Mutating an antibody Fv against ThiS

The target was the thiamine biosynthesis protein ThiS from Gammaproteobacteria: MQLIVNDEALELDKPMSVAEFIQWFKQEGNFAIAVNMEFVPRSLYGETLLREGDRVEIVLPMQGG

The starting Fv had these variable domains: VH: QVQLVQSGAEVKKPGSSVKVSCKASGGTFSNSAVSWVRQAPGQGLEWMGWILPDFDIPNYAQKFQGRVIITADESSNTAYMELNSLKSEDTAVYYCAKRPYSYSPNRRGSDSEYKVIWGQGTMVTVSS VL: DIVLTQTPLSLPVSLGDQASISCRSSQSLESSNGNTMAHWYLQKPGQSPKLLIYKVSNRASGVPDRFSGSGSGTDFTLKISRVEAEDLGVYFCSQSKTVLYETFGAGTKLELK

Predicted starting complex, target first:
């Protein structure tokens, strides 16, 4: 199964939820996840399934100033 | 019935800073993004940036990167935009706008979920 | 950056006229969620903008059916079948193709002849 994560293709060895993807990808720190332009509430990470060709955006804090 | 109430008009000198507040009344910022957009007199709308209050994650338009700070306080349902190093060109009405997340389990957005609510605007005048 | 070009910039009308406003995008506005992310706002004098049409053709709540939106790809049109006095103001097209990043056309002022 292939995703597009922050504009780069990424191959998964099995279907995953957003929660499983975060663990598999080892994403740490403060972030938000958008799937196909829609931010996923953190409470829905476990029930949100990723599909072939999904565009995932990992959004990190931007420093202002 | 959610309303966004912004802080009052300000007159500023060049080189100073302004911080505009935007409070949600009759609702919250939970599961919503807050955008900041400005409009110079007689001009169009210019997007400045946004924050995801639930995540405490801001993002900024490239033009404003380094001069703008967007924050939110969930306990008071208030978002803030601070613009530093003011110039006369920054004279504008500053708007906040709230957009709830349009999440759907089938990942196709629902028409009923694209709902944008604007604050009344805050006039900031930068005069020498 | 995605540039939106509105035409005309000023549209003088008489009440009861049909009005048509065009918006062209420098890129396709189809988003990865399968929607075309083109929207229309009306800003009446002294007021904040208000959403009229979202995702090309969907009327926002409370918007009369004399307003209609159409288009695809890079070309979008807002039509008003019979202009009323309350419709006067500045119309902005906008796009939100990338997450939470929105840009606006320059606006079209709908005004009485």
């Amino acid at each position: 199964m292939q995703l597009i994560v922050n504009d780069e293709a990424l191959e998964l060895d099995k279907p995953m939820s957003v929660a499983e993807f975060i663990q598999w990808f080892k994403q740490e720190g403060n972030f938000a996840i958008a799937v196909n332009m829609e931010f996923v509430p953190r409470s829905l990470y476990g029930e949100t399934l990723l599909r072939e060709g999904d565009r995932v955006e990992i959004v990190l804090p931007m420093q202002g100033g | 019935q959610v309303q966004l109430v912004q802080s009052g008009a300000e007159v500023k000198k060049p080189g100073s800073s302004v911080k505009v507040s935007c409070k949600a009344s009759g609702g919250t910022f939970s599961n919503s993004a807050v955008s900041w957009v400005r409009q110079a007199p007689g001009q169009g709308l210019e997007w400045m940036g946004w924050i995801l209050p639930d995540f405490d994650i801001p993002n900024y338009a490239q033009k404003f990167q380094g001069r703008v700070i967007i924050t939110a306080d969930e306990s008071s349902n208030t978002a803030y935009m601070e613009l530093n190093s003011l110039k006369s060109e920054d004279t504008a009405v500053y708007y906040c706008a709230k957009r709830p997340y349009s999440y759907s389990p089938n990942r196709r957005g629902s028409d009923s979920e694209y709902k944008v609510i604007w604050g009344q605007g805050t006039m900031v005048t930068v005069s020498s | 950056d995605i540039v939106l070009t509105q035409t005309p910039l000023s549209l003088p009308v008489s009440l009861g006229d049909q009005a048509s406003i065009s918006c062209r995008s420098s890129q396709s506005l189809e988003s990865s969620n399968g929607n075309t992310m083109a929207h229309w706002y009306l800003q009446k004098p002294g007021q904040s903008p208000k959403l009229l049409i979202y995702k090309v053709s969907n009327r926002a709540s409370g918007v009369p059916d004399r307003f209609s939106g159409s288009g695809s790809g890079t070309d979008f049109t807002l039509k008003i079948s019979r202009v009323e006095a309350e419709d006067l103001g500045v119309y902005f097209c906008s796009q939100s193709k990338t997450v939470l990043y929105e840009t606006f056309g320059a606006g079209t002022k709908l005004e009485l002849k």

All structures and binding effects described here were computed, and none was measured in the laboratory. Binder residues are marked HC (heavy chain) or LC (light chain) and numbered sequentially along each chain; unmarked residues belong to the target.

The site combined a hydrophobic patch around A32, M37, F39 and V59 with polar neighbors such as N36, E38, R42 and R55. In the starting model, CDR-H2 lay across A32, F39 and P61, and the adjoining framework met the target's C-terminal tail. CDR-H3 reached toward L44, T48 and R51, while the light chain covered N36 through F39. Each variant was compared with the reference, the best design up to that point.

1. Binding was evaluated for HC P58F, which was predicted to hurt it. The CDR-H2 proline had packed against P61 and shared a backbone hydrogen bond with M62. Phenylalanine only packed against M62, and farther away HC R107 lost its hydrogen bond to the L49 backbone. Proline's rigidity may have helped align this stretch with the target's tail.

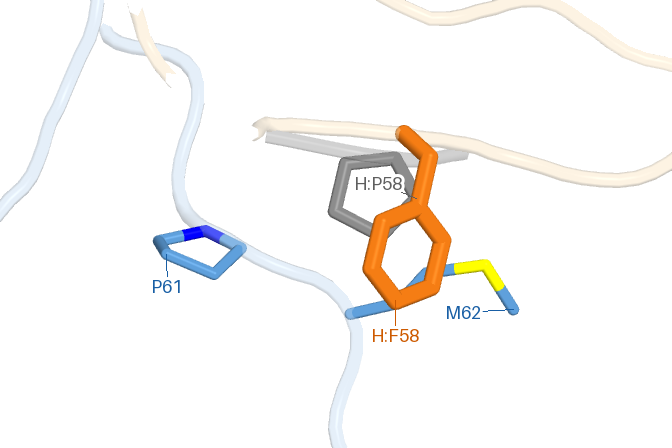
HC P58F beside P61 and M62, with the old side chain in gray, the new one in orange and target residues in blue. The close-ups each come from a single predicted structure, whose polar contacts are dashed; some don't hold up in repeat predictions, and the text doesn't count them.

2. The HC F55N + HC P105F variant was dropped, with weaker predicted binding. HC F55 in CDR-H2 had rested on A32 and R42 and hydrogen-bonded to N30 through its backbone, whereas HC P105 in CDR-H3 only grazed R51. The variant could not be placed reliably on the target. Losing the aromatic ring was a plausible cause, but replacing the proline could also have disturbed CDR-H3.

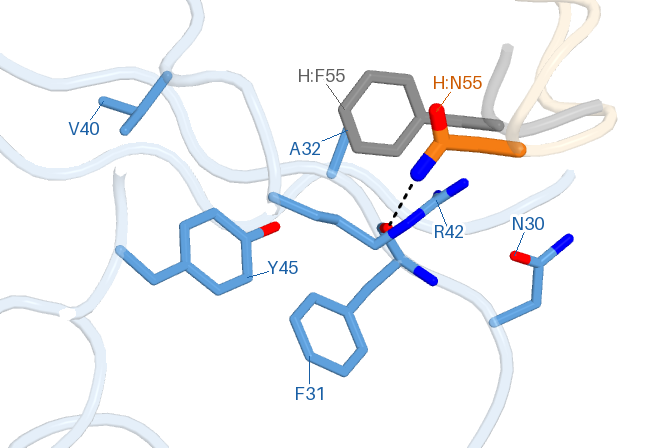
HC F55N near N30, F31, A32 and R42.

3. In models of the complex, HC Y103G + HC N106D bound more favorably than the reference and replaced it. The tyrosine had packed against V40, P41, L44 and T48 and hydrogen-bonded to T48; glycine merely skimmed this surface. HC position 106 traded a backbone hydrogen bond to R51 for a faint contact with N36, and HC S102 gained a hydrogen bond to E38. The lost contacts did not explain the gain. Perhaps CDR-H3 settled more comfortably, though neither mutation could be credited separately.

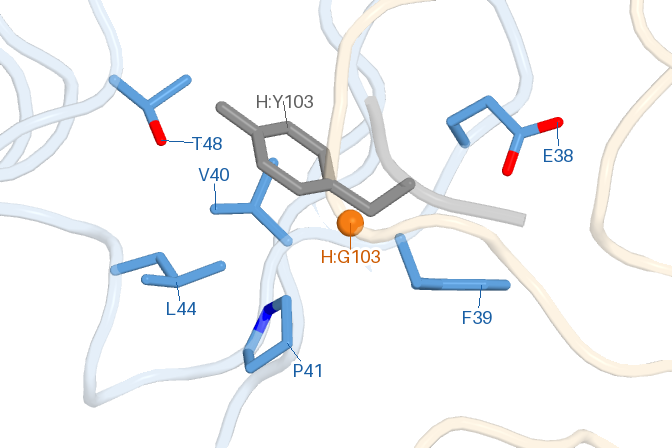
HC Y103G beside V40, P41, L44 and T48.

4. Following HC N59D + HC R99A, predicted binding was greatly reduced, and the pose became uncertain. HC N59 in CDR-H2 had only brushed V59, L60 and M62, and HC R99 had no persistent target contact. Burying a charge near those nonpolar residues could have been costly, or the arginine may have supported CDR-H3 from its base.

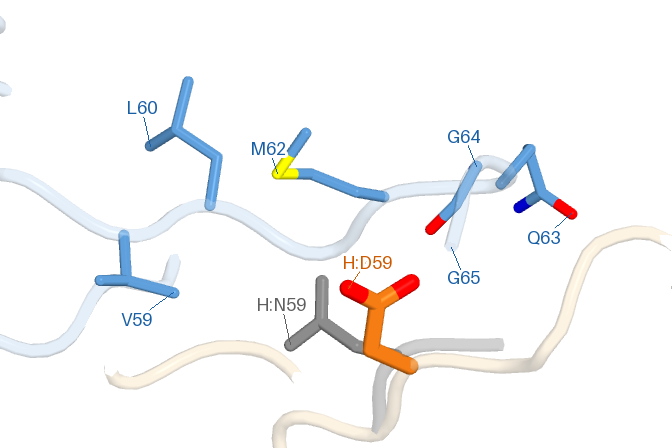
HC N59D near V59, L60 and M62.

5. Binding was assessed for HC S112D + LC S32R, which was predicted to hurt it badly. LC S32 in CDR-L1 had packed against R55 and hydrogen-bonded to it through its backbone. Arginine kept the packing, lost the bond and brought its positive charge close to that of R55, suggesting repulsion. In CDR-H3, HC S112D gave up a marginal contact with E38, where an acid might also have been unwelcome. HC D54 gained a backbone hydrogen bond to R42, but LC N33 came off N36 and HC P58 lost its bond to M62.

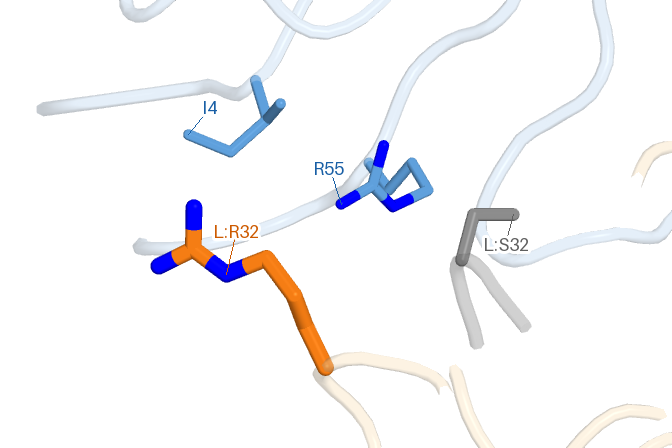
LC S32R near I4 and R55, with the old binder superposed on the new pose.

6. The HC N31E + LC L100Y variant was a keeper, predicted to bind better, and became the reference. In CDR-H1, asparagine had scarcely reached P41, while the longer glutamate packed on it and hydrogen-bonded to S43. In CDR-L3, leucine had by now no stable contact, whereas tyrosine lay against E57 and V59 and hydrogen-bonded to E57. A ring with a polar tip seemed well suited to that mixed surface, although either mutation could have driven the gain. CDR-H2 added packing on F31 and V59 and the HC D54 backbone bond to R42, while HC P58 and HC Y60 lost interactions with M62.

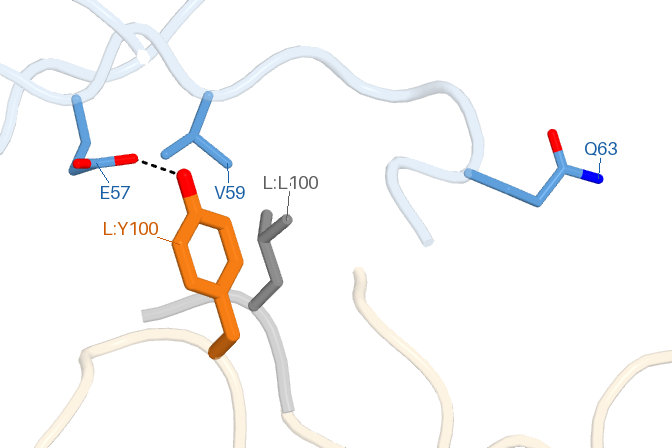
LC L100Y beside E57, V59 and Q63.

7. In the computed complex, HC F55L bound less favorably than the reference. Leucine preserved the backbone bond to N30 and the packing on A32 and R42, but no longer reached F31. Nearby, HC D54 lost its bond to R42 and HC I57 left V59. Together with the earlier asparagine variant, this suggested that the site needed the breadth of the ring as well as its hydrophobicity.

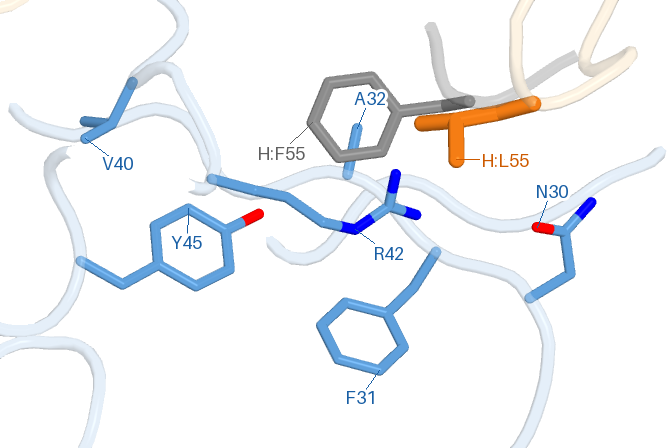
HC F55L among N30, F31, A32 and R42.

8. With HC L52I + LC Y100R, modelled binding fell sharply, and no dependable pose emerged. HC L52 in CDR-H2 had packed against F39, and LC Y100 had engaged E57 and V59. Isoleucine branches closer to the backbone and may have fitted poorly. Arginine could in principle pair with E57, but offered no aromatic ring to cover V59. Either change could have been responsible.

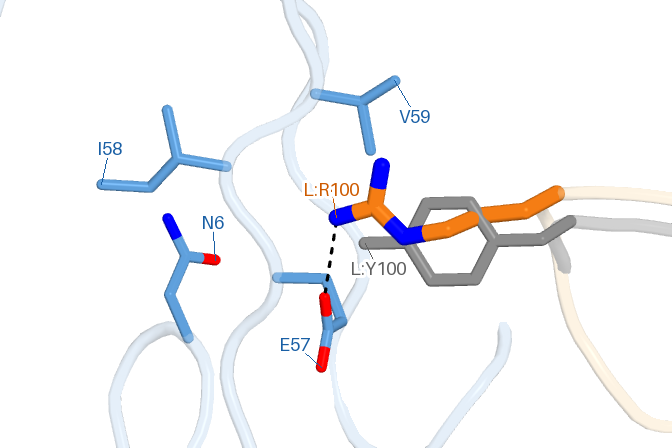
LC Y100R near E57, I58 and V59.

9. HC L52N was evaluated alone and was predicted to hurt binding severely. Where leucine had sat against F39, asparagine left the complex without a well-defined arrangement. The two side chains are similar in size, so the likely problem was a polar amide on a hydrophobic patch.

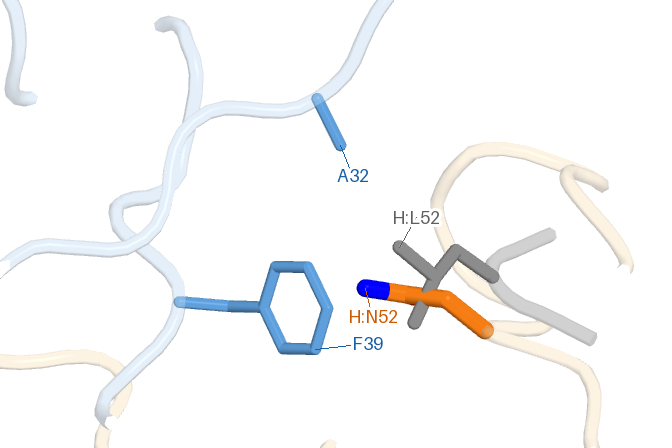
HC L52N beside A32 and F39.

10. The HC A33T variant was kept as the new reference, with better predicted binding. Alanine at this CDR-H1 position had made no lasting contact, and threonine just reached F39. It may have filled a small gap beside the ring or steadied the loop, but so light a contact did not fully explain the result.

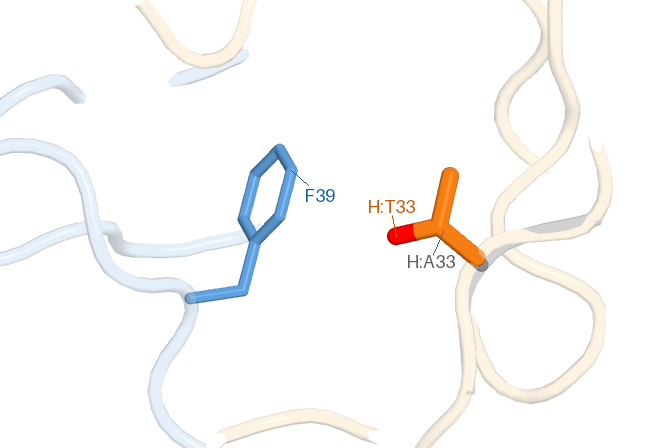
HC A33T next to F39.

11. In the model, LC V99L bound less favorably than the reference. This CDR-L3 valine had nestled against A34, M37 and F39. Leucine retained those partners and also reached E57, but LC S32 lost its packing on N36. The extra length may have nudged the light chain out of position.

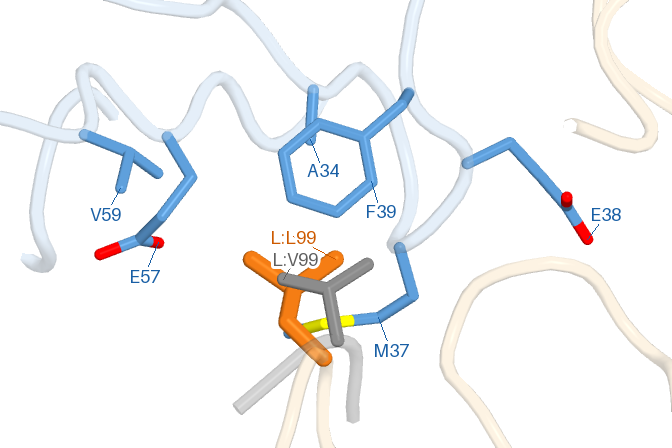
LC V99L among A34, M37, F39 and E57.

12. Following HC S102G + HC S104D, predicted binding was essentially unaltered, and the reference stood. HC S102 by now only grazed E38, and glycine similarly grazed E38 and F39. Neither serine nor aspartate at HC position 104 held a target contact. These CDR-H3 side chains appeared to contribute little.

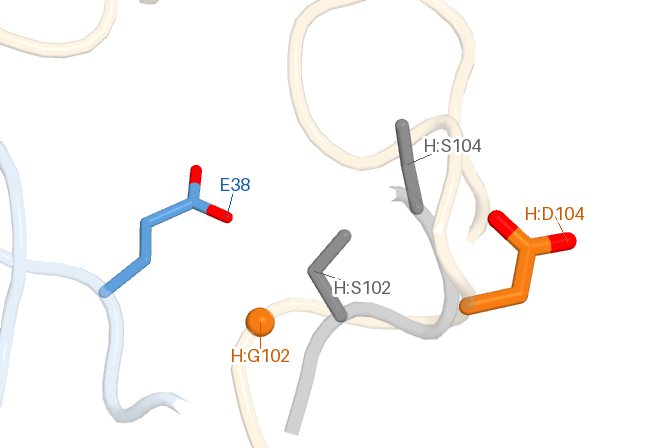
HC S102G + HC S104D near E38.

13. Binding was computed for HC Y101F + LC S31T, which neither clearly helped nor hurt and was not retained. Phenylalanine in CDR-H3 packed on F39 and P41 just as tyrosine had, while the CDR-L1 threonine lost serine's faint contacts with N36 and M37. LC K55 gained a salt bridge to E38, perhaps offsetting the loss of LC N33's hydrogen bond to E38, LC S32's packing on N36 and HC I57's packing on A32.

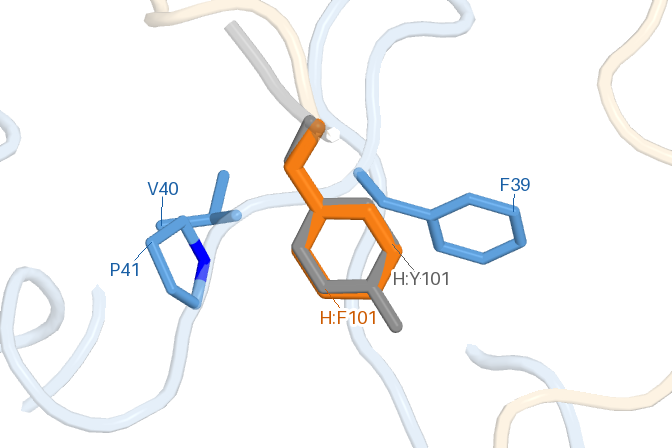
HC Y101F beside F39, V40 and P41.

14. The HC D54E + HC Y101F variant showed no real gain or loss in predicted binding, so the reference remained. The CDR-H2 glutamate kept aspartate's backbone bond to R42, and additionally packed on that residue and hydrogen-bonded to its backbone, without evident benefit. Phenylalanine again preserved the packing on F39 and P41, suggesting that the hydroxyl of HC Y101 was dispensable.

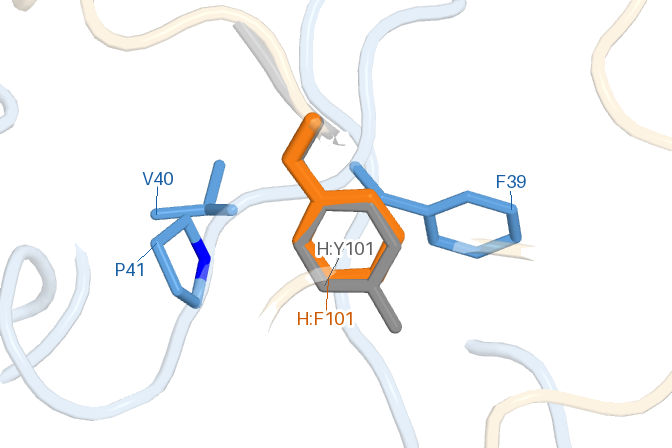
HC Y101F, from the variant with HC D54E, near F39 and P41.

15. In the modelled complex, HC S102V + LC V99L bound less favorably than the reference. Valine in CDR-H3 packed on E38, which serine had only brushed. Leucine again added E57 to its contacts with A34, M37 and F39, and LC S32 again left N36. Since LC V99L had been unfavorable alone, it was the likelier cause, and HC S102V did not rescue it.

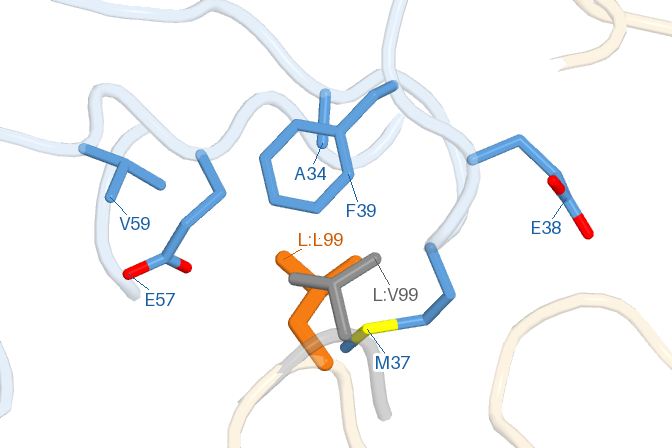
LC V99L, from the variant with HC S102V, near A34, M37, F39 and E57.

The best design was variant 10, carrying HC N31E + HC A33T + HC Y103G + HC N106D + LC L100Y. It was predicted to bind far better than the starting Fv, with a confidently modelled interface.

Its sequences were: VH: QVQLVQSGAEVKKPGSSVKVSCKASGGTFSESTVSWVRQAPGQGLEWMGWILPDFDIPNYAQKFQGRVIITADESSNTAYMELNSLKSEDTAVYYCAKRPYSGSPDRRGSDSEYKVIWGQGTMVTVSS VL: DIVLTQTPLSLPVSLGDQASISCRSSQSLESSNGNTMAHWYLQKPGQSPKLLIYKVSNRASGVPDRFSGSGSGTDFTLKISRVEAEDLGVYFCSQSKTVYYETFGAGTKLELK

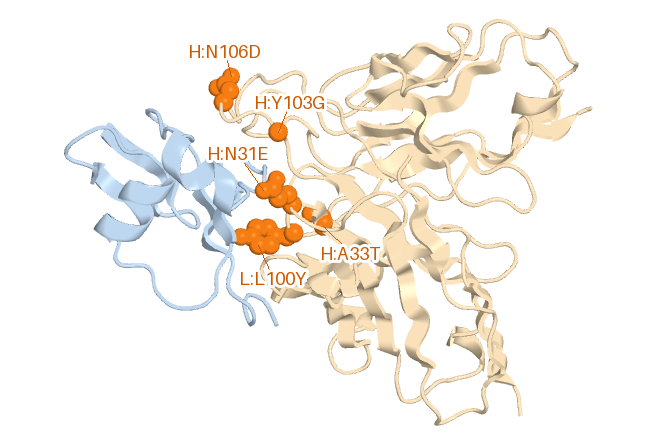
The final complex, with the target in pale blue, the binder in pale orange and side chains that differ from the start as orange spheres.

Overall, the predictions favored close-fitting nonpolar cover for F39 and its neighbors: leucine at HC 52, an aromatic ring at HC 101, a compact valine at LC 99 and a small threonine at HC 33, with HC W50 also resting on F39. The surface around F31 and A32 suited phenylalanine at HC 55, flanked by HC I57. At the rim, the favored pairs of mutations put glutamate at HC 31 against S43 and tyrosine at LC 100 against E57 and V59, and glycine at HC 103 alongside aspartate at HC 106. LC S32 and LC N33 held the edge around N36, E38 and R55, and HC R108 formed a salt bridge with the target's D54.

The predictions argued against a polar residue at HC 52, a smaller side chain at HC 55, a longer one at LC 99 and phenylalanine in place of HC P58. Less certainly, because these changes came in pairs, they disfavored positive charge beside R55, arginine at LC 100, and HC N59D together with HC R99A. Added contacts alone did not ensure better predicted binding, particularly when neighboring ones were lost.